Scientist: The target is a glyoxalase from the Terrabacteria group, possibly just one domain of it: MPSDHTEPVSAVPEHLHTVTPRLVVRDGGAAIAFYRDAFGAVEIGERFTGPSGELIHAEVRIGDSVVMLTDEPADGAPAGSPESLDGAVSAIMATYWEAVDLAWERAVAAGAEVVYPLADQFYGERGGRLRDPFGQQWMLSQRVEDVSPEEMNLRAARFFSSPT

The starting binder is a nanobody, numbered sequentially along its chain: QVQLQESGGGLVQPGGSLRLSCSASGSNFSLYTMGWYRQALGKQRELVANIGFNGRAYYIDSVKGRFTISRDNAKNMVYLQMNSLKPEDTAVYFCNALFPGFFGWGPPYDYWGQGTQVTVSS

Predicted complex (target, then binder):
């Protein structure tokens, strides 16, 4: 390779940030298609596929953010898909939209399952929770109220005083 | 524990109107997302409308412009005004109270009423 590898390169790729989620699924091609339909995702660059057609790496842009995708290997994956984890996830993709009602309707029409429905929440967001066909979970939100720290504490105290 | 009681169902001609009411027991009513669901014969229960903390509503497309959900937090009441009724609106309508997640934290508990029949018949 040319000596340019001794030259400074941007340590953080220009299209990424310090943190980028990398989602593990069983069918990355189907996931990309779903995210295009549900969230307006745009594929960035080339997919890298393995010898059996498995998706090793792909990137999609949703709004201003990049999500990476990889297929769970057939054997010995250190990170599992939700399907391999009996539907469990350890992270939820929190997303913020200029018009959350439109984003919500699009995602549900594309096939996302409602975990809890879209509504104004006491903490100043209009939001809801969806599960995609691959088991990943998504909060769709729009900030609709600037709640002061004092007001938030009062609301949280009511919330934690029990729904009984 | 939240207990919900619906009223206002009945038989109506197409183009007619009904107003469903739901009374809720318990404190902290204003924190709950209140909703109306319906279940037609042989179909899964579906959300019709909900109303959240700040009183902003959500409606499914088939009822937008015809149905209005509202809440009265002082009286612990939720209402569904149903105008321009169509035969496809025929269903059992259920009041629902959803315990809110604090950014999704905590169990998503649903409390349900007994249901009230709405029949739109020509």
């Amino acid at each position: 390779m040319p000596s340019d590898h001794t030259e400074p390169v941007s340590a953080v790729p220009e299209h990424l940030h310090t943190v980028t989620p990398r989602l593990v699924v069983r069918d990355g091609g189907a996931a990309i298609a779903f995210y295009r339909d549900a969230f307006g995702a745009v594929e960035i660059g080339e997919r890298f596929t393995g010898p059996s057609g498995e998706l090793i790496h792909a990137e999609v842009r949703i709004g201003d953010s990049v999500v990476m995708l990889t297929d769970e290997p057939a054997d010995g994956a250190p990170a599992g898909s939700p399907e391999s984890l009996d539907g469990a996830v350890s992270a939820i993709m929190a997303t913020y939209w200029e018009a959350v009602d439109l984003a919500w309707e699009r995602a549900v029409a594309a096939g996302a399952e409602v975990v809890y429905p879209l509504a104004d929440q006491f903490y100043g967001e209009r939001g809801g929770r969806l599960r995609d066909p691959f088991g990943q979970q998504w909060m769709l939100s729009q900030r609709v109220e600037d709640v002061s720290p004092e007001e938030m504490n009062l609301r949280a105290a009511r919330f934690f005083s029990s729904p009984t | 524990q939240v207990q919900l009681q619906e009223s206002g169902g009945g038989l109506v001609q197409p183009g007619g109107s009904l107003r469903l009411s739901c009374s809720a027991s318990g404190s902290n009513f204003s924190l709950y997302t209140m909703g109306w669901y319906r279940q037609a014969l042989g179909k899964q229960r579906e959300l019709v409308a909900n109303i959240g903390f700040n009183g902003r509503a959500y409606y499914i497309d088939s009822v937008k412009g015809r149905f209005t959900i509202s809440r009265d937090n002082a009286k612990n009441m939720v209402y569904l005004q149903m105008n321009s009724l169509k035969p496809e609106d025929t269903a059992v309508y259920f009041c629902n109270a959803l315990f809110p997640g604090f950014f999704g934290w905590g169990p998503p508990y649903d409390y349900w009423g007994q249901g009230t029949q709405v029949t739109v018949s020509s």

Colleague: The structures and outcomes here are all model predictions, so experiments might show something different.

Scientist: What does the first trial, F53R in the binder's CDR2, do?

Colleague: Predicted binding is greatly reduced. Phe53 makes a backbone-to-backbone hydrogen bond with the target's Asp120 and rests against its Gln121, Phe122 and Arg155. With arginine, the complex has no reliable pose. Replacing a flat ring with a positive charge beside Arg155 is a plausible cause.

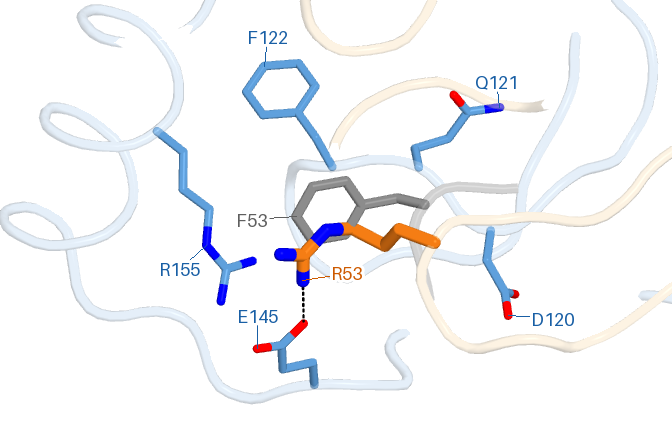
F53R near target Asp120, Phe122 and Arg155, with the old side chain gray, the new one orange and target residues blue. Each close-up shows one of several predicted models, with close polar atoms joined by dashes; the discussion ignores those that don't recur across predictions.

Scientist: What about N50F/F102V, in CDR2 and CDR3?

Colleague: The pair is strongly disfavored by the calculation. Asn50 hydrogen-bonds to the backbone of target Leu118, while Phe102 lies against a largely hydrophobic patch of target Phe122, Tyr123, Met152, Ala156 and Phe159. Phenylalanine cannot make that side-chain bond, and valine has much less reach than a ring. The resulting pose is uncertain, and either change could be responsible.

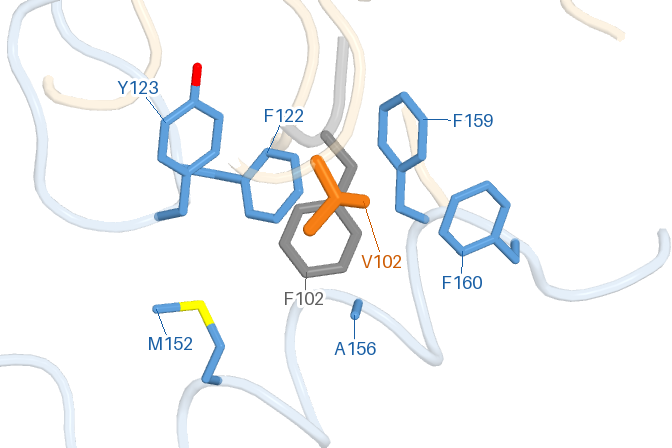
F102V with target Phe122, Tyr123, Met152, Ala156 and Phe159.

Scientist: How does Y58V in CDR2 fare?

Colleague: It ranks lower. Tyr58 only grazes the target's Asp101, Trp104, Glu105, Leu118 and Arg126, and valine brushes just the last two. Binder Lys64 also loses its salt bridge to target Glu105, while other contacts come and go in CDR1 and CDR3. Reaching that target helix may matter, even when the touch is light.

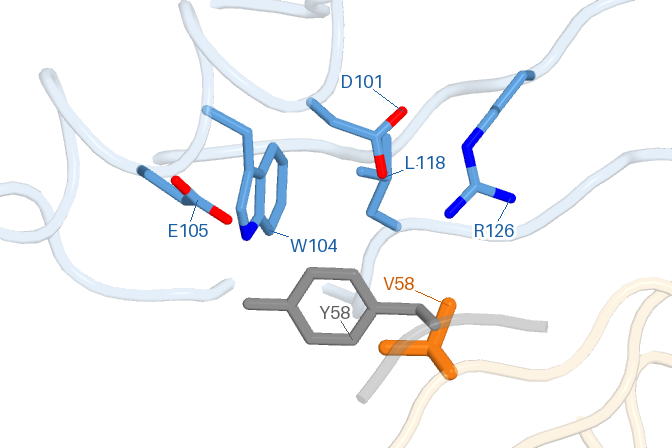
Y58V with target Asp101, Trp104, Glu105, Leu118 and Arg126.

Scientist: And N50D by itself?

Colleague: Predicted affinity decreases, and the binder's placement becomes uncertain. Aspartate is about the size of asparagine, but it is charged and lacks the amide's hydrogen-bond donor. If Asn50 donates to the backbone carbonyl of target Leu118, aspartate would be a poor substitute.

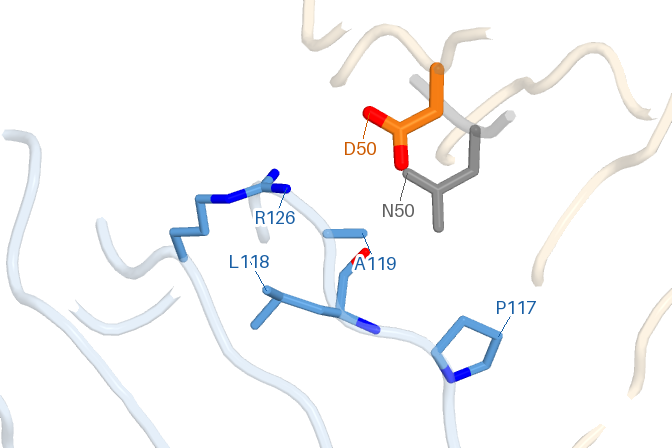
N50D with target Pro117, Leu118, Ala119 and Arg126.

Scientist: What happens with P108V in CDR3?

Colleague: Predicted binding is improved. Pro108 has no consistent contact with the target, whereas valine settles against target Tyr116. This new nonpolar contact seems to outweigh binder Trp105 losing touch with target Phe160, though removing proline may also let the loop adjust. Val108 becomes part of the parent sequence, the best design so far, on which each trial builds.

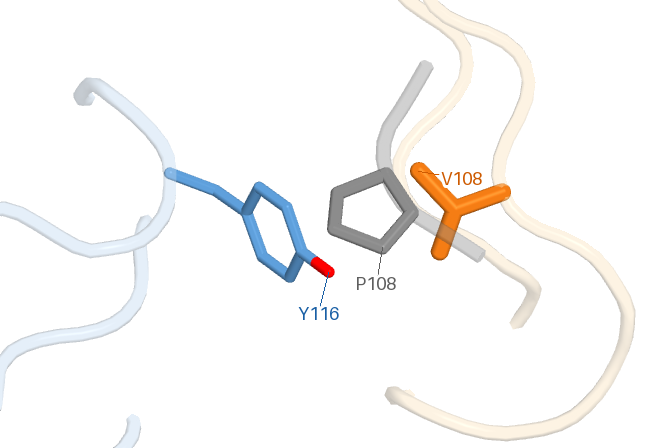
P108V with target Tyr116.

Scientist: How does F53Q compare with that parent sequence?

Colleague: It is predicted to weaken binding. Glutamine still touches target Phe122, but the backbone bond to Asp120 and the packing against Gln121 and Arg155 disappear, although binder Trp105 regains target Phe160. Since glutamine is neutral, this suggests that the ring itself matters, perhaps by holding the backbone in place.

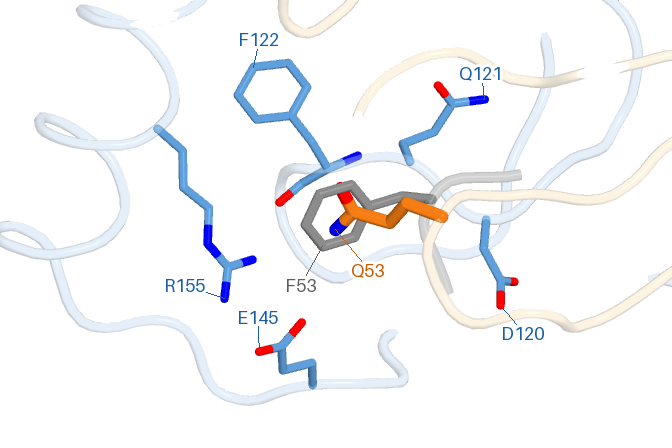
F53Q with target Asp120, Gln121, Phe122 and Arg155.

Scientist: What does F103W do in CDR3?

Colleague: Predicted affinity increases. In the parent sequence, Phe103 leans only on target Tyr123. Tryptophan keeps that contact, makes a backbone hydrogen bond to the same residue, reaches target Met139 and Met152, and hydrogen-bonds to Glu125. A larger ring with an NH donor appears well suited to a site that combines methionines with a carboxylate. Trp103 is carried forward.

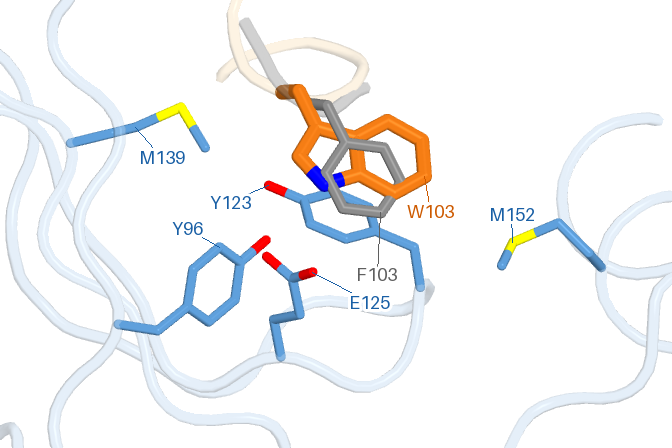
F103W with target Tyr123, Glu125, Met139 and Met152.

Scientist: And R56D in CDR2?

Colleague: That ranks far lower. Arg56 forms a salt bridge with target Asp101 and lies along Asp120 and Arg126, despite sharing the latter's charge. Aspartate loses the bridge and puts a negative charge beside Asp120. Binder Ala57 also loses its backbone bond to target Arg126, and binder Tyr58 leaves target Trp104. The charge reversal probably unsettles this whole stretch.

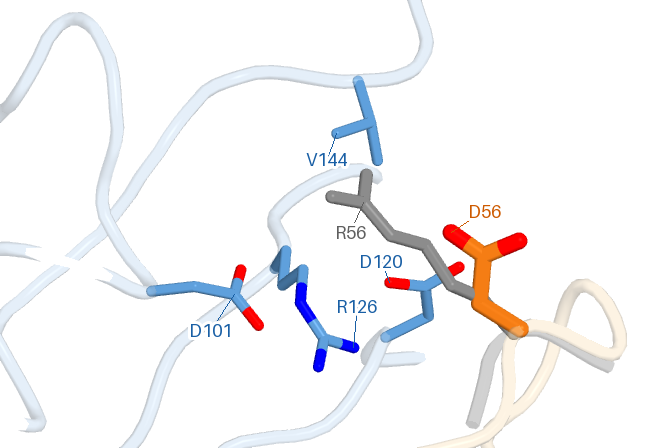
R56D with target Asp101, Asp120 and Arg126.

Scientist: What comes of F53S/F102G?

Colleague: Predicted binding drops sharply, and no dependable pose emerges. Both of these binder rings lie against target Phe122, with Phe53 also covering Gln121 and Arg155, and Phe102 now covering Ala156, Phe159 and Phe160. Serine and glycine offer little surface in their place. Lost packing is the likely reason, though the trial cannot divide the cost between them.

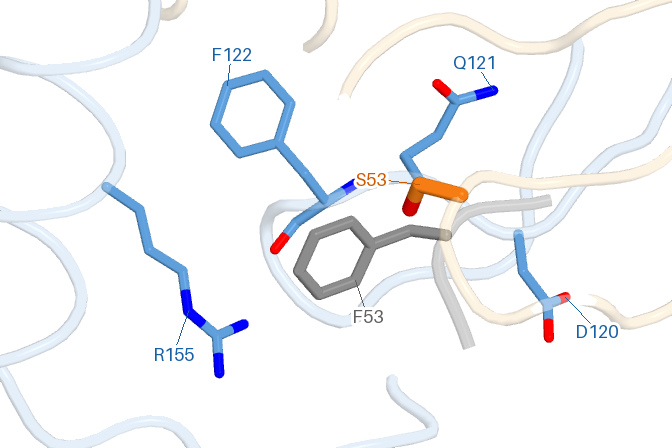
F53S with target Asp120, Gln121, Phe122 and Arg155.

Scientist: How about L31G/N50R, in CDR1 and CDR2?

Colleague: The calculation disfavors it. Leu31 sits against target Arg158 and Phe159, while glycine only skims Phe122 and Phe159. Arg50 trades the bond to target Leu118 for contact with Pro117. Binder Arg56 gains a salt bridge to target Asp120, but binder Asn28 and Ala57 lose their hydrogen bonds to target Arg158 and Arg126, respectively. The loss cannot be assigned to either change alone.

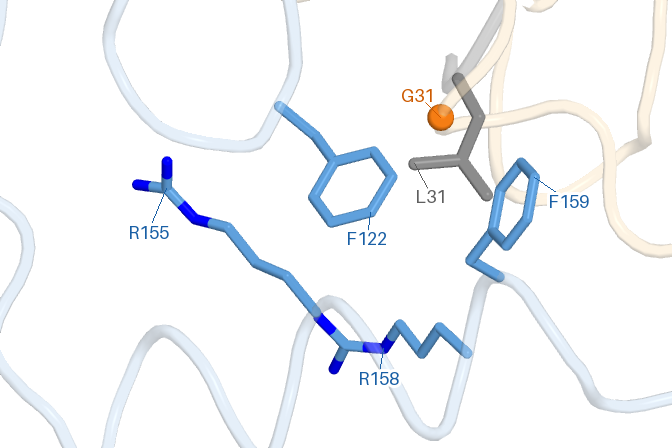
L31G with target Phe122, Arg158 and Phe159.

Scientist: Does T33V in CDR1 make a difference?

Colleague: Predicted binding is essentially unchanged. Valine has nearly the shape of threonine and touches target Ala119 just as it does, so the hydroxyl seems dispensable. Binder Trp103 slips off target Met152 without evident cost. The parent sequence keeps Thr33.

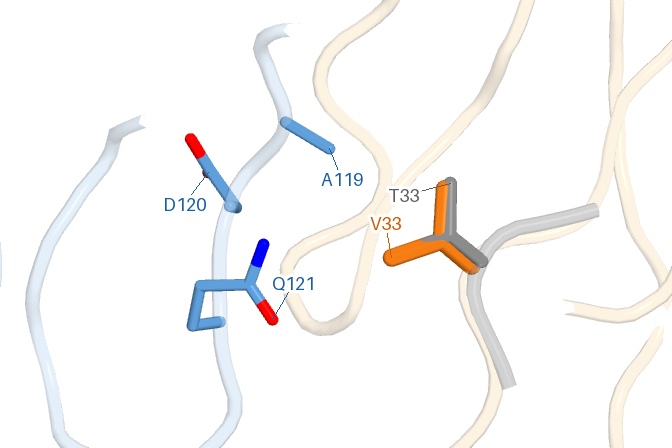
T33V with target Ala119, Asp120 and Gln121.

Scientist: And L98I in CDR3?

Colleague: It ranks about level with the parent sequence. Both side chains rest on target Pro117, which suggests that this nonpolar contact tolerates either branching pattern. Leu98 stays.

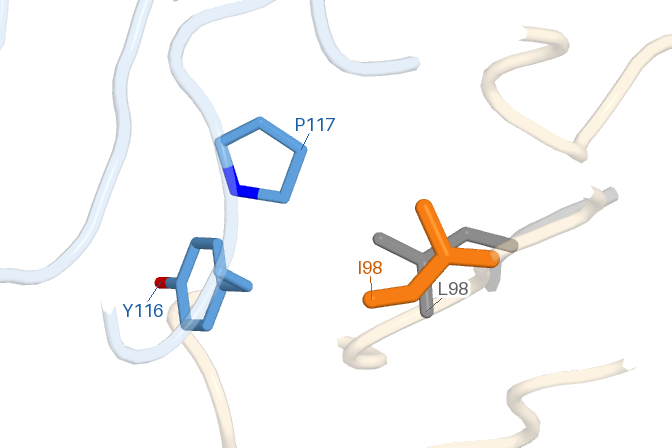
L98I with target Tyr116 and Pro117.

Scientist: What does F53Y/N54T do in CDR2?

Colleague: The pair is predicted to strengthen binding. Tyr53 preserves the backbone bond and ring packing of phenylalanine and adds a hydrogen bond to target Arg155. Thr54 touches target Asp120, as asparagine does, and also hydrogen-bonds to it. Each hydroxyl appears to find a charged partner, but their separate contributions are unknown. Both changes enter the parent sequence.

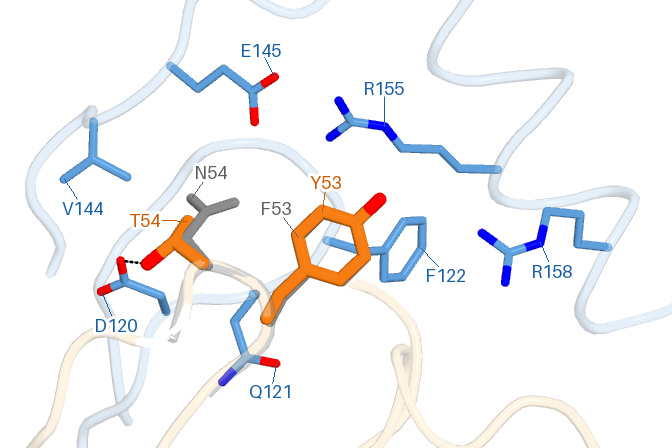
F53Y/N54T with target Asp120, Gln121, Phe122 and Arg155.

Scientist: What if that is followed by Y53W?

Colleague: Predicted affinity stays about the same. Tryptophan retains the backbone bond to target Asp120 and the packing on Gln121, Phe122 and Arg155. The hydrogen bond to Arg155 goes, as does binder Trp103's contact with target Met152. So an aromatic ring seems more important here than the hydroxyl, unless the larger ring makes up for it. Tyr53 is retained.

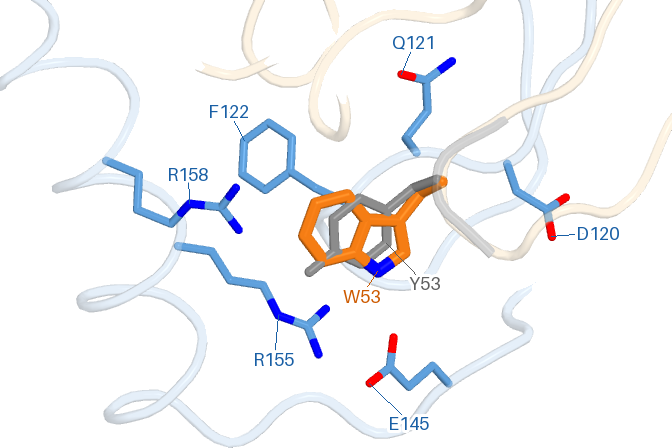
Y53W with target Asp120, Gln121, Phe122 and Arg155.

Scientist: How does F99E in CDR3 turn out?

Colleague: Predicted binding is about unchanged. Phe99 lies against target Phe122 and Phe159. Glutamate keeps only Phe159 of those and adds a backbone hydrogen bond to target Tyr116. Binder Pro100 shifts from Tyr116 onto both phenylalanines, and binder Leu98 picks up Tyr116, while binder Trp103 loses its bond to target Glu125. The loop's rearrangement may compensate for the missing ring. The change is not carried forward.

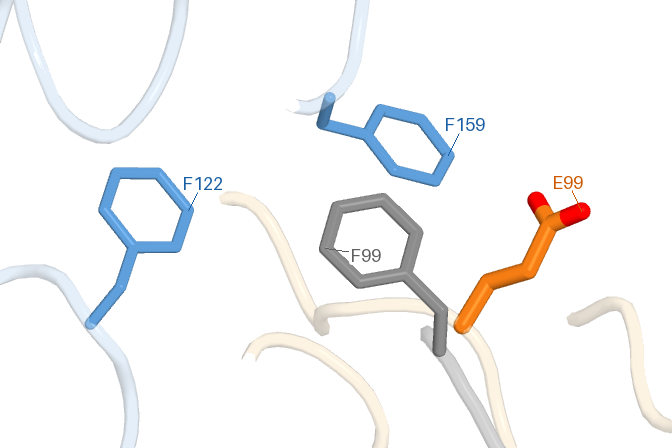
F99E with target Phe122 and Phe159.

Scientist: What about T33Y in CDR1?

Colleague: Predicted affinity decreases steeply. Tyrosine keeps the contact with target Ala119 and adds packing and a hydrogen bond with Gln121, while binder Trp103 loses its packing on target Glu125. Those contacts do not explain so large a drop. Given that valine is tolerated, the ring may simply be too bulky here.

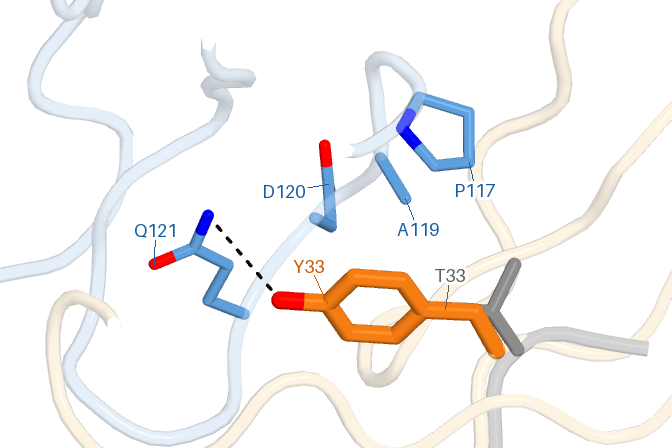
T33Y with target Pro117, Ala119, Asp120 and Gln121.

Scientist: And Y53R in the current parent sequence?

Colleague: It ranks lower. Arginine touches target Gln121 and Phe122 and forms a salt bridge with Glu145, but it loses the bonds to Asp120 and Arg155 and sits near Arg155's positive charge. Binder Trp103 also loses its hydrogen bonds to target Tyr123 and Glu125. The salt bridge apparently cannot replace what the ring provides.

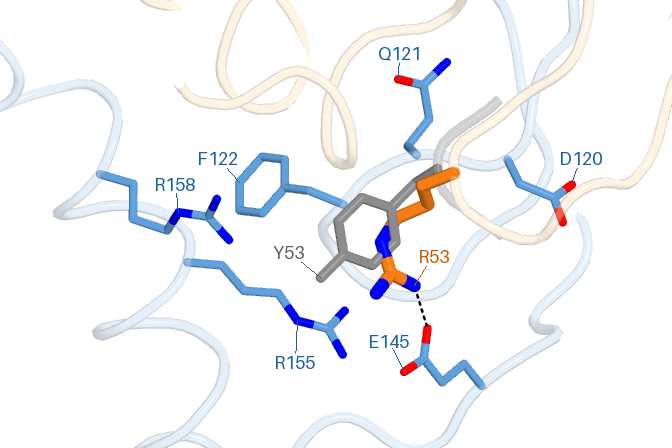
Y53R with target Asp120, Phe122, Glu145 and Arg155.

Scientist: What does N50G do in CDR2?

Colleague: It is predicted to weaken binding substantially. Glycine makes no lasting target contact, so the bond to the Leu118 backbone is gone. Binder Tyr58 also leaves target Leu118, and binder Ala57 loses its bond to target Arg126. New contacts from binder Asn28, Thr33 and Leu47 do not make up for this. As with aspartate, the result suggests that the amide helps seat CDR2.

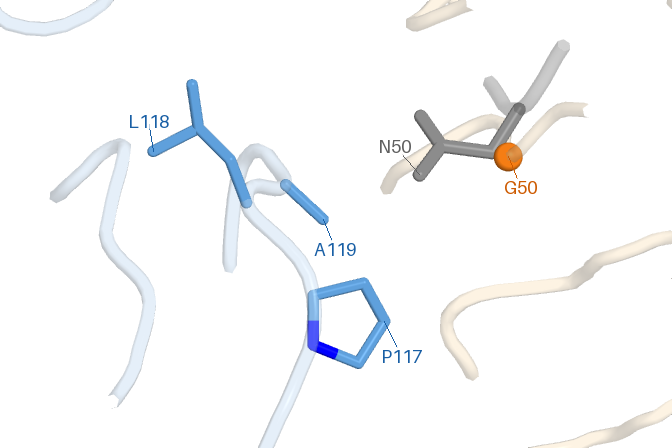
N50G with target Pro117, Leu118 and Ala119.

Scientist: Which design comes out best overall?

Colleague: The one carrying F53Y/N54T/F103W/P108V, which ranks far higher than the start and has a confidently predicted interface: QVQLQESGGGLVQPGGSLRLSCSASGSNFSLYTMGWYRQALGKQRELVANIGYTGRAYYIDSVKGRFTISRDNAKNMVYLQMNSLKPEDTAVYFCNALFPGFWGWGPVYDYWGQGTQVTVSS

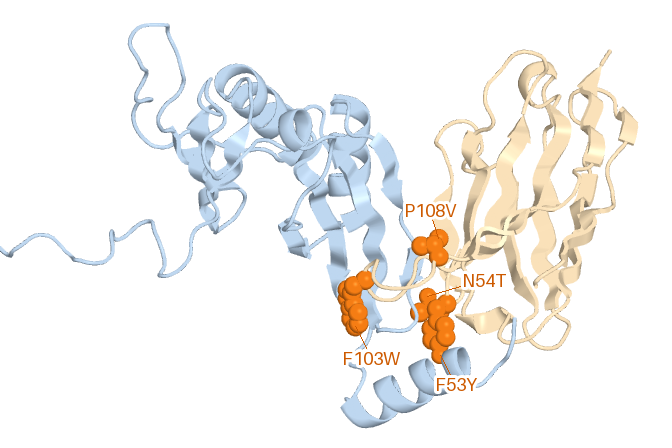
The whole final complex, with the target pale blue, the binder pale orange and side chains that differ from the start as orange spheres.

Scientist: So what does this target want from a binder?

Colleague: The predictions favor a CDR2 fitted closely to the target's stretch from Leu118 to Phe122. That means asparagine at binder position 50 for the Leu118 backbone, and an aromatic ring at 53 against Gln121, Phe122 and Arg155. Tyr53 with Thr54 is favored as a pair. Arg56 supplies a positive partner for target Asp101, and Tyr58 reaches the helix bearing target Trp104 and Glu105.

In CDR3, they favor tryptophan at 103, where it meets the target's Tyr123, methionines and Glu125, and valine at 108 against target Tyr116. Binder Phe102 and Leu31 cover the target's phenylalanine-rich surface and look worth keeping, although both are changed only in pairs. There is some latitude for valine at binder position 33, isoleucine at 98 and glutamate at 99.

The calculations argue against replacing Asn50, removing the ring at 53, making 56 acidic, shortening 58 to valine or putting a bulky ring at 33. An added hydrogen bond or salt bridge does not by itself improve predicted binding, so each change has to be judged along with the fit around it.